Substitutions in a nanobody designed against a sugar-phosphate isomerase

The target was an RpiB/LacA/LacB family sugar-phosphate isomerase from the Terrabacteria group.

Target sequence: MVRPLADAVARGDVERGIFFCGSGIGPAVAANKIPGVRAAVVENEWSARDGVEHVDVNLLTLGERVIGESLAKSIVDAYLSAKVQGGRHERRRDQIRAMESSPRAEREETKLLKGRVP

Starting nanobody, numbered sequentially along the chain: QVQLVESGGGSVQAGGSLRLSCAASGKTSSLQLMGWFRQAPGKEREGVAALIRKIDSPYYADSVKGRFTVSLDNAKNTVYLQMNSLKPEDTALYYCAATTFVYDGPLNEGSYAYWGQGTQVTVSA

The two are predicted to dock like this:
Amino acid sequence: MVRPLADAVARGDVERGIFFCGSGIGPAVAANKIPGVRAAVVENEWSARDGVEHVDVNLLTLGERVIGESLAKSIVDAYLSAKVQGGRHERRRDQIRAMESSPRAEREETKLLKGRVP
Amino acid sequence: QVQLVESGGGSVQAGGSLRLSCAASGKTSSLQLMGWFRQAPGKEREGVAALIRKIDSPYYADSVKGRFTVSLDNAKNTVYLQMNSLKPEDTALYYCAATTFVYDGPLNEGSYAYWGQGTQVTVSA
């Protein structure tokens, strides 16, 4: 189950995690439901590096039925060695973070807290 | 629950070799990252070598590359550290560590959930 790893990433107990599974797709979708998790399934080292550098992907999923051992090594190496890039890429991450904190949901909650009147 | 027991430490002259073993017991099939750390007197514990089990991928600290080799015997649930061309600065208490997921980095001690008690390696000039 990817949930324990996703929870640890979301809490900040670890910076990044890697999960091996069949195709990688289901676990990535599931992990992305947890606020603060940025999960991606990748099939090459370029996408693994890009995901960290531009998006700060903090949970990588690898499909054991999709990629072989040699490619998996390259992907893991690229992912673990990559560094988050600043500048214009920070805006992309801010946009993703904003989607997790829905403006509509935030406004509704704020209204309820302010609207308590005798 | 996982238990780790190191063995193979000892004293050797500079240039010599030692092979450390770490026997894992308990729920070992869930382990994906296994590594070796060391702590010299008065210093912080540092990562030495690690292995990602699923892809048999080793990682080494720069200070030991080309001299140390990490390997795994899945049938025995035992990870090894072959240490060649030992130097006095390799003197330390060596710990085996393992965890169920690959976290932050293979040589970052914060990635590891389970730890052995350590085995002493002493390299004399």

All structures and effects on binding described here were computed, not measured.

The first candidate carried S57D/F101V/V102I/D104R. In the starting nanobody, Ser57 of CDR2 rested against the target's Lys73. In CDR3, Phe101 touched target Leu5 and Phe19, Val102 paired its backbone with target Ile18, and Asp104 hydrogen-bonded to the target backbone at Glu15 and Arg16. The candidate ranked far worse, so the starting design remained the template, the best design so far and the basis for further substitutions. No reliable binding pose emerged, leaving no contacts from which to assign blame.

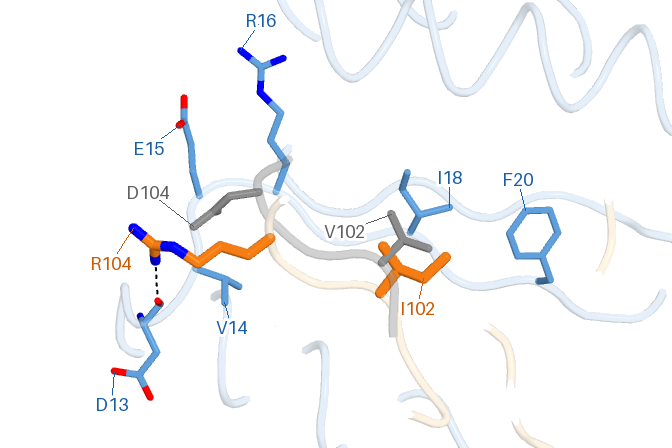
D104R and V102I near target Glu15, Arg16, Ile18 and Phe20, with old side chains in gray, new ones in orange and target residues in blue. Each close-up shows one of several predicted models, with close polar atoms joined by dashes; only those that persist from model to model count as bonds in the text.

M34L/D104A changed Met34 in CDR1, which had no stable target contact, and Asp104, whose carboxylate lay near the target's Glu15. This pair came out ahead in the prediction and became the template. Ala104 kept the backbone hydrogen bond to target Arg16 and packed against that residue, while binder Tyr59 gained contact with target Leu80. Leu34 stayed off the interface. Relief of repulsion between the acidic side chains probably helped, although neither substitution was tested alone.

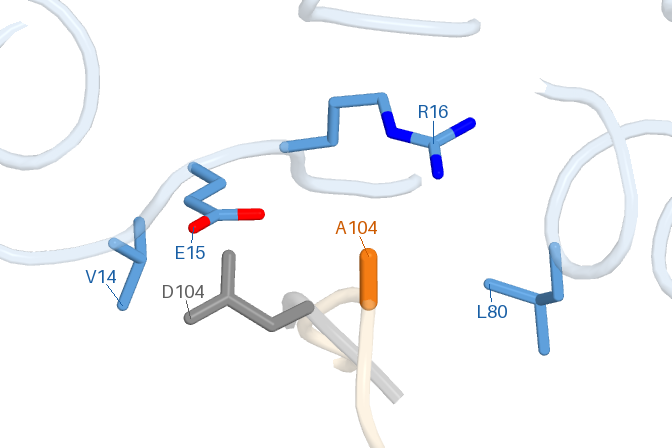
D104A beside target Val14, Glu15, Arg16 and Leu80.

In L33M/V102I/Y103V/A113S, the interface residues replaced were Val102, lying on target Ile18, and Tyr103, touching target Leu5 and Val14. The candidate ranked better, and all four substitutions were kept. Ile102 preserved the backbone pairing and also reached target Phe20, whereas Val103 touched only target Val14. Binder positions 33 and 113 remained out of steady contact. The longer side chain at 102 may have covered the target's hydrophobic strand more fully, but its share is uncertain, and binder Ile52, Ser57 and Phe101 each lost some packing.

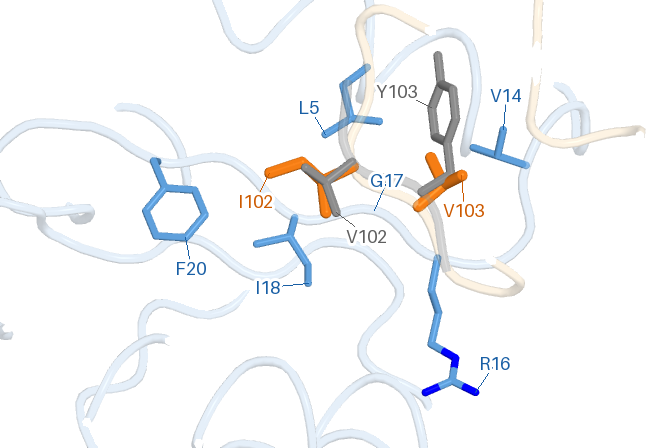
V102I and Y103V with target Leu5, Val14, Ile18 and Phe20.

S111H replaced a CDR3 serine that made no lasting contact with the target. It was expected to enhance affinity and joined the template. His111 lay against target Val14, suggesting that the ring bridged a gap that serine could not. The gain belonged to this substitution alone, though the contact did not appear consistently in subsequent models.

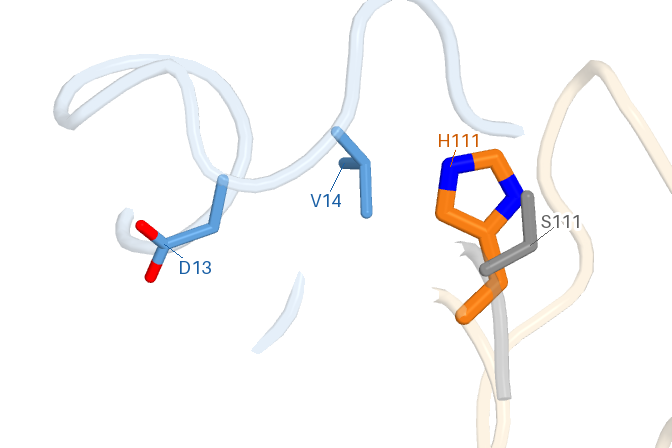
S111H near target Asp13 and Val14.

Next came S57A/P106L/G110K. In the template, Ser57 only grazed target Lys73, and neither Pro106 nor Gly110 held a steady contact. The result ranked better and was carried forward whole. Ala57 settled against target Lys73 and Leu106 against target Leu80, while Lys110 found no partner. Binder Ile55 gained contact with target Ala72, and binder Phe101 lost contact with target Ala8. Better nonpolar packing along the target's helix is a plausible explanation, though the credit cannot be divided.

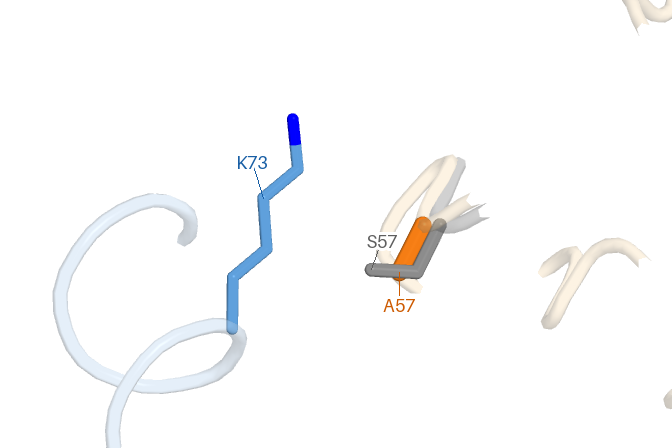
S57A next to target Lys73.

A57V/Y59K/V103F/A104F altered both CDR2 and CDR3. Ala57 had touched target Lys73, and Tyr59 had hydrogen-bonded to target Asp77 while leaning on Leu80. Val103 and Ala104 had met target Val14 and Arg16, respectively. The candidate came out far behind in the prediction and was dropped. Val57 kept its contact and the new phenylalanines reached additional target residues, including Leu5 and Leu80, but Lys59 no longer engaged the target. Losing the tyrosine may have outweighed the added packing, or the bulky rings may themselves have fitted poorly.

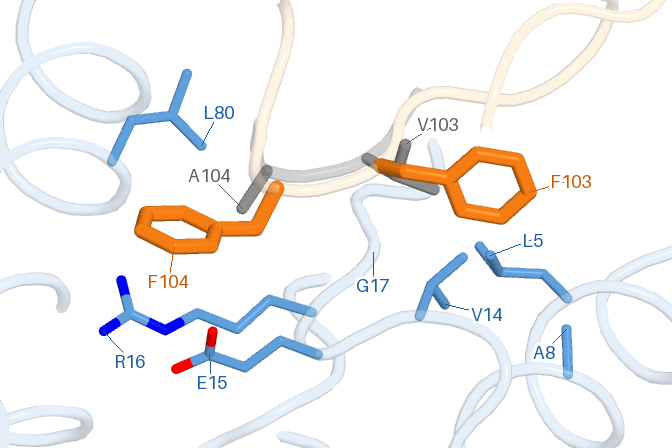
V103F and A104F among target Leu5, Val14, Glu15, Arg16 and Leu80.

R53K/F101E exchanged Arg53, a CDR2 residue without a steady target partner, and Phe101, which lay on target Pro4 and Leu5. The ranking hardly moved, and the template stayed. Glu101 still touched target Leu5, Lys53 made no stable contact, and binder Ala57 slipped off target Lys73. The nonpolar stem of glutamate may have supplied enough of the packing that the ring had provided.

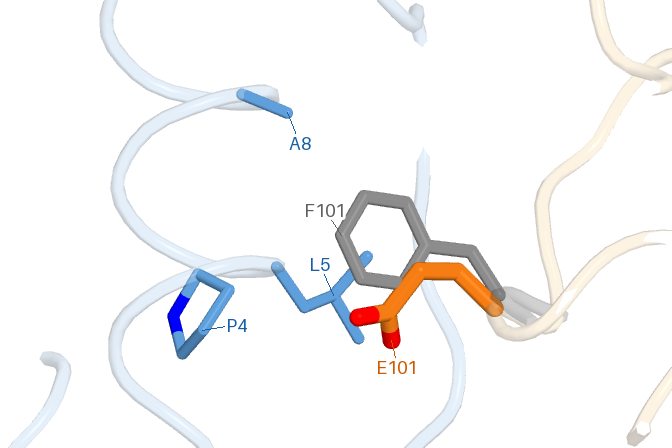
F101E beside target Pro4, Leu5 and Ala8.

P58G/F101E combined the same replacement of the ring on target Pro4 and Leu5 with a change at Pro58, which had no steady target contact. Predicted affinity was about the same, and neither substitution was adopted. Glu101 again touched only target Leu5, and Gly58 gained no contact. CDR2 apparently did not depend much on the rigidity of this proline.

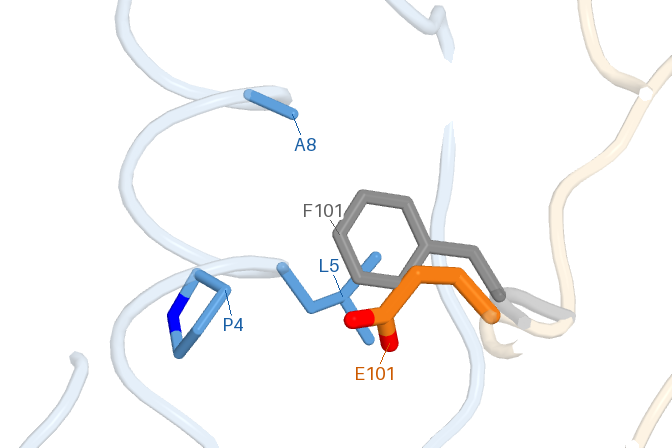
F101E with the target's Pro4, Leu5 and Ala8 drawn around it.

I55K/Y59K placed two lysines in CDR2. Ile55 had nestled among target Phe20, Ala72, Lys73 and Val76, and Tyr59 had engaged target Asp77 and Leu80. The pair was expected to reduce affinity greatly and was discarded. The nanobody shifted on the target: Lys55 merely brushed target Asp77 and Leu80, Lys59 had no steady partner, and binder Lys54 lost its packing against target Glu64. A charge probably suited the largely hydrophobic site of Ile55 poorly, although the missing tyrosine could also account for the drop.

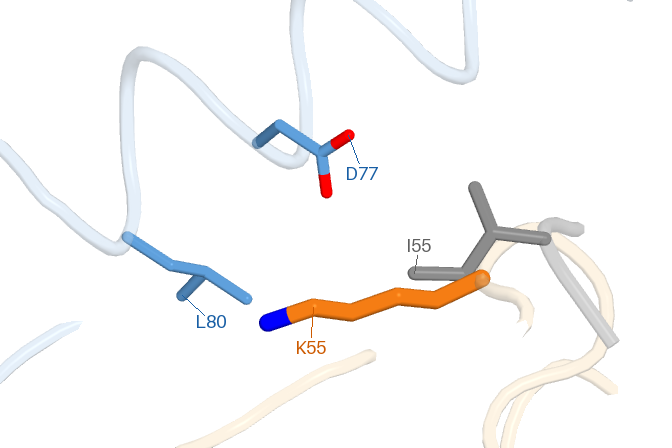
I55K with target Asp77 and Leu80, the old binder superimposed on the new pose.

I52W/K54M/Y59V also lay within CDR2. Ile52 had lightly touched target Val76, Lys54 had packed against target Phe20 and formed a salt bridge with Glu64, and Tyr59 had bonded to target Asp77. This candidate ranked far worse than the template, which was retained. Met54 kept the contact with target Phe20 but could not form the salt bridge. Neither Trp52 nor Val59 held on to the target, and binder Ile55 lost contact with target Phe20. Hydrophobic side chains seemingly could not stand in for the lost polar interactions.

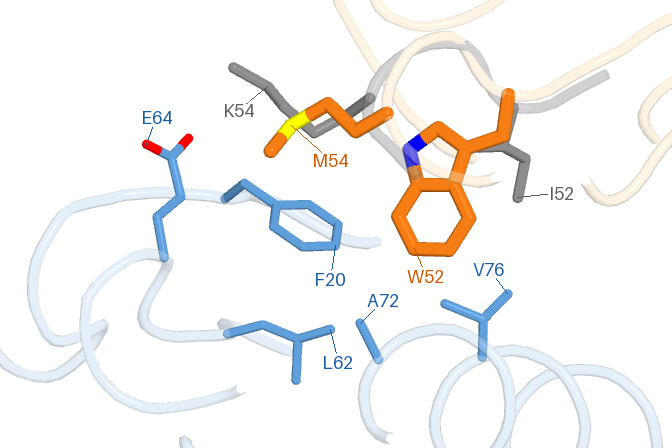
K54M and I52W near target Phe20, Leu62, Glu64, Ala72 and Val76.

F101E was then tried alone, again removing the ring from target Pro4 and Leu5. It came out about level in the prediction, leaving the template unchanged. Glu101 retained contact with target Leu5. With no accompanying substitution to mask its effect, this result indicated that the aromatic ring was dispensable in the model.

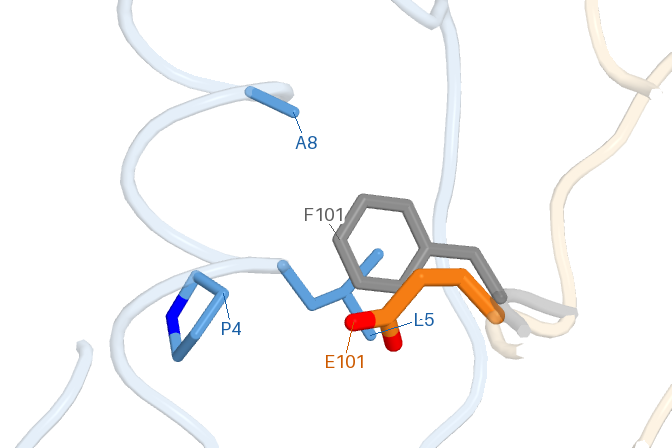
F101E and the nearby target residues Pro4, Leu5 and Ala8.

I52Y/K54R/Y59F/F101Y replaced Ile52 at the edge of target Val76, Lys54 in its salt bridge with target Glu64, Tyr59 on target Asp77 and Leu80, and Phe101 on target Pro4 and Leu5. The prediction put it far behind, and it was not kept. Tyr52 reached target Leu80 and Tyr101 still met target Leu5. However, Arg54 touched only target Phe20, and Phe59, lacking the hydroxyl, had no stable contact. Keeping a charge or a ring did not preserve the polar interactions, whose loss was the likely cost.

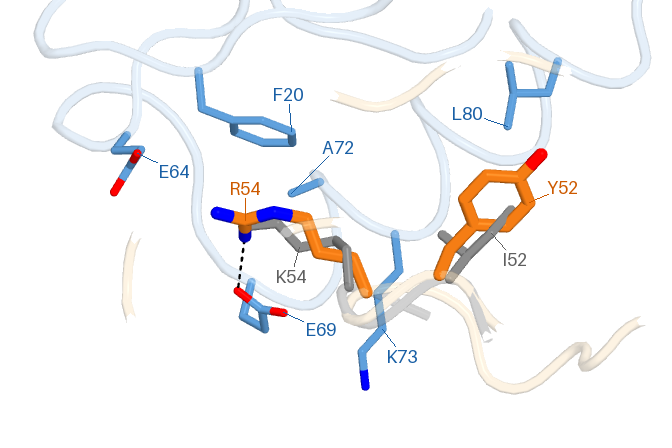
K54R and I52Y with target Phe20, Glu64, Lys73 and Leu80, the old binder superimposed on the new pose.

E109R reversed the charge of a CDR3 residue that had no persistent target contact. It ranked about the same, and the template stood. Arg109 made no steady contact either, so the charge was presumably too far from the target to matter.

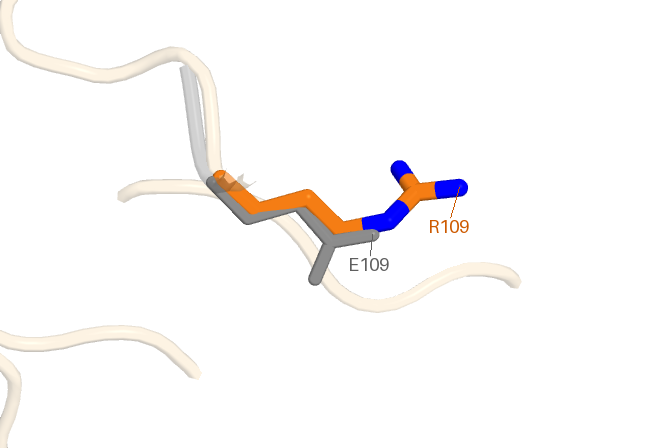
E109R, with no target residue near enough to be drawn.

I52M/Y59W/A104V/L106V changed Ile52, which skimmed target Val76; Tyr59, bonded to target Asp77; Ala104, paired with target Arg16; and Leu106, resting on target Leu80. The set was expected to reduce affinity sharply and was rejected. Met52 packed against target Phe20 and Val76, Trp59 against target Val76 and Leu80, and Val104 against target Arg16 and Leu80. Yet the hydrogen bond to target Asp77 vanished, Val106 scarcely reached target Leu80, and binder Ile55 lost target Val76. The new hydrophobic contacts apparently failed to make up for those losses.

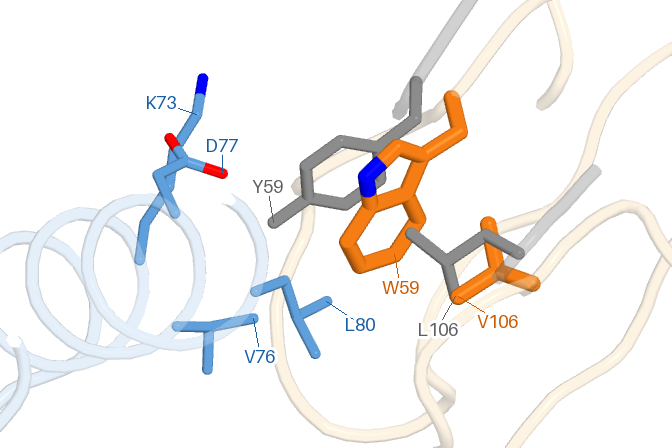
Y59W and L106V alongside target Lys73, Val76, Asp77 and Leu80.

A57E/F101I replaced the alanine on target Lys73 and the phenylalanine on target Pro4 and Leu5. The candidate ranked worse and did not displace the template. Glu57 still touched target Lys73 but brought a negative charge close to target Asp77. Ile101 made only glancing contact with target Leu5, and binder Ile55 lost target Ala72. Since position 101 had tolerated glutamate, repulsion at 57 seemed the likelier cause, though a poor fit of the branched isoleucine could not be excluded.

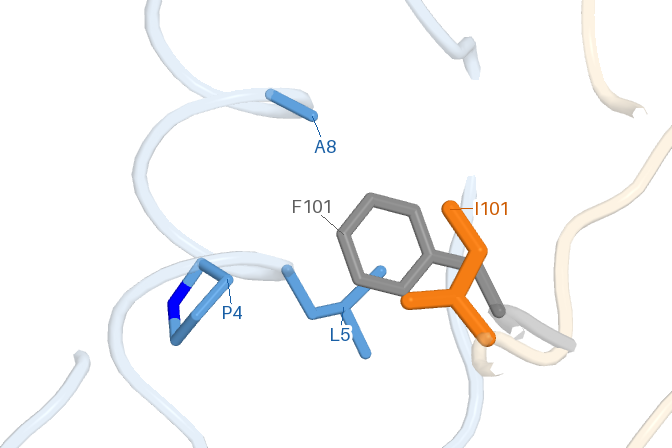
F101I near target Pro4, Leu5 and Ala8.

The best design overall carried L33M/M34L/S57A/V102I/Y103V/D104A/P106L/G110K/S111H/A113S. It ranked far better than the starting nanobody, and its interface was predicted with confidence.

Final sequence: QVQLVESGGGSVQAGGSLRLSCAASGKTSSLQMLGWFRQAPGKEREGVAALIRKIDAPYYADSVKGRFTVSLDNAKNTVYLQMNSLKPEDTALYYCAATTFIVAGLLNEKHYSYWGQGTQVTVSA

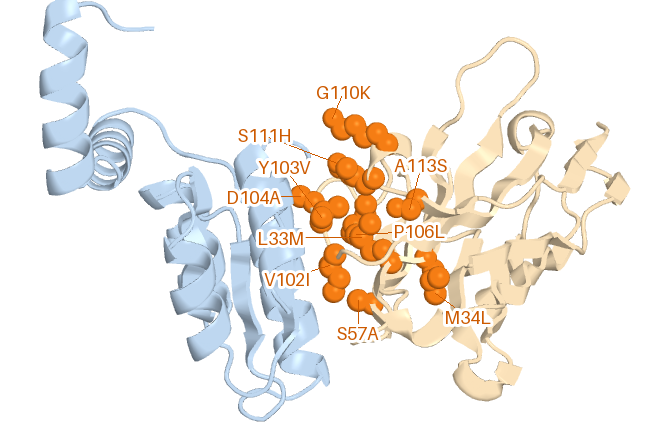
The whole final complex, with the target in pale blue, the binder in pale orange and side chains that differ from the start as orange spheres.

Against this target, the predictions favored a CDR2 that kept Lys54 for the salt bridge to target Glu64, Ile55 for the hydrophobic site around target Phe20 and Val76, and Tyr59 for the hydrogen bond to target Asp77. Every candidate that replaced Tyr59 fell far behind, although none changed it alone, and Lys54 and Ile55 were only ever replaced along with it. At binder position 57, the best design had a small, uncharged alanine against target Lys73.

In CDR3, the predictions favored backbone pairing with target Ile18 and Arg16, supported by nonpolar side chains: isoleucine at 102, valine at 103, alanine at 104 and a leucine at 106 long enough to reach target Leu80. These arrived in groups, and only histidine at 111 had a predicted benefit shown in isolation. Binder positions 101 and 109 tolerated a change of charge without gain. The predictions argued against acidic side chains near target Glu15 or Asp77, against a charge in place of Ile55, and against trading the polar interactions of CDR2 for extra hydrophobic bulk.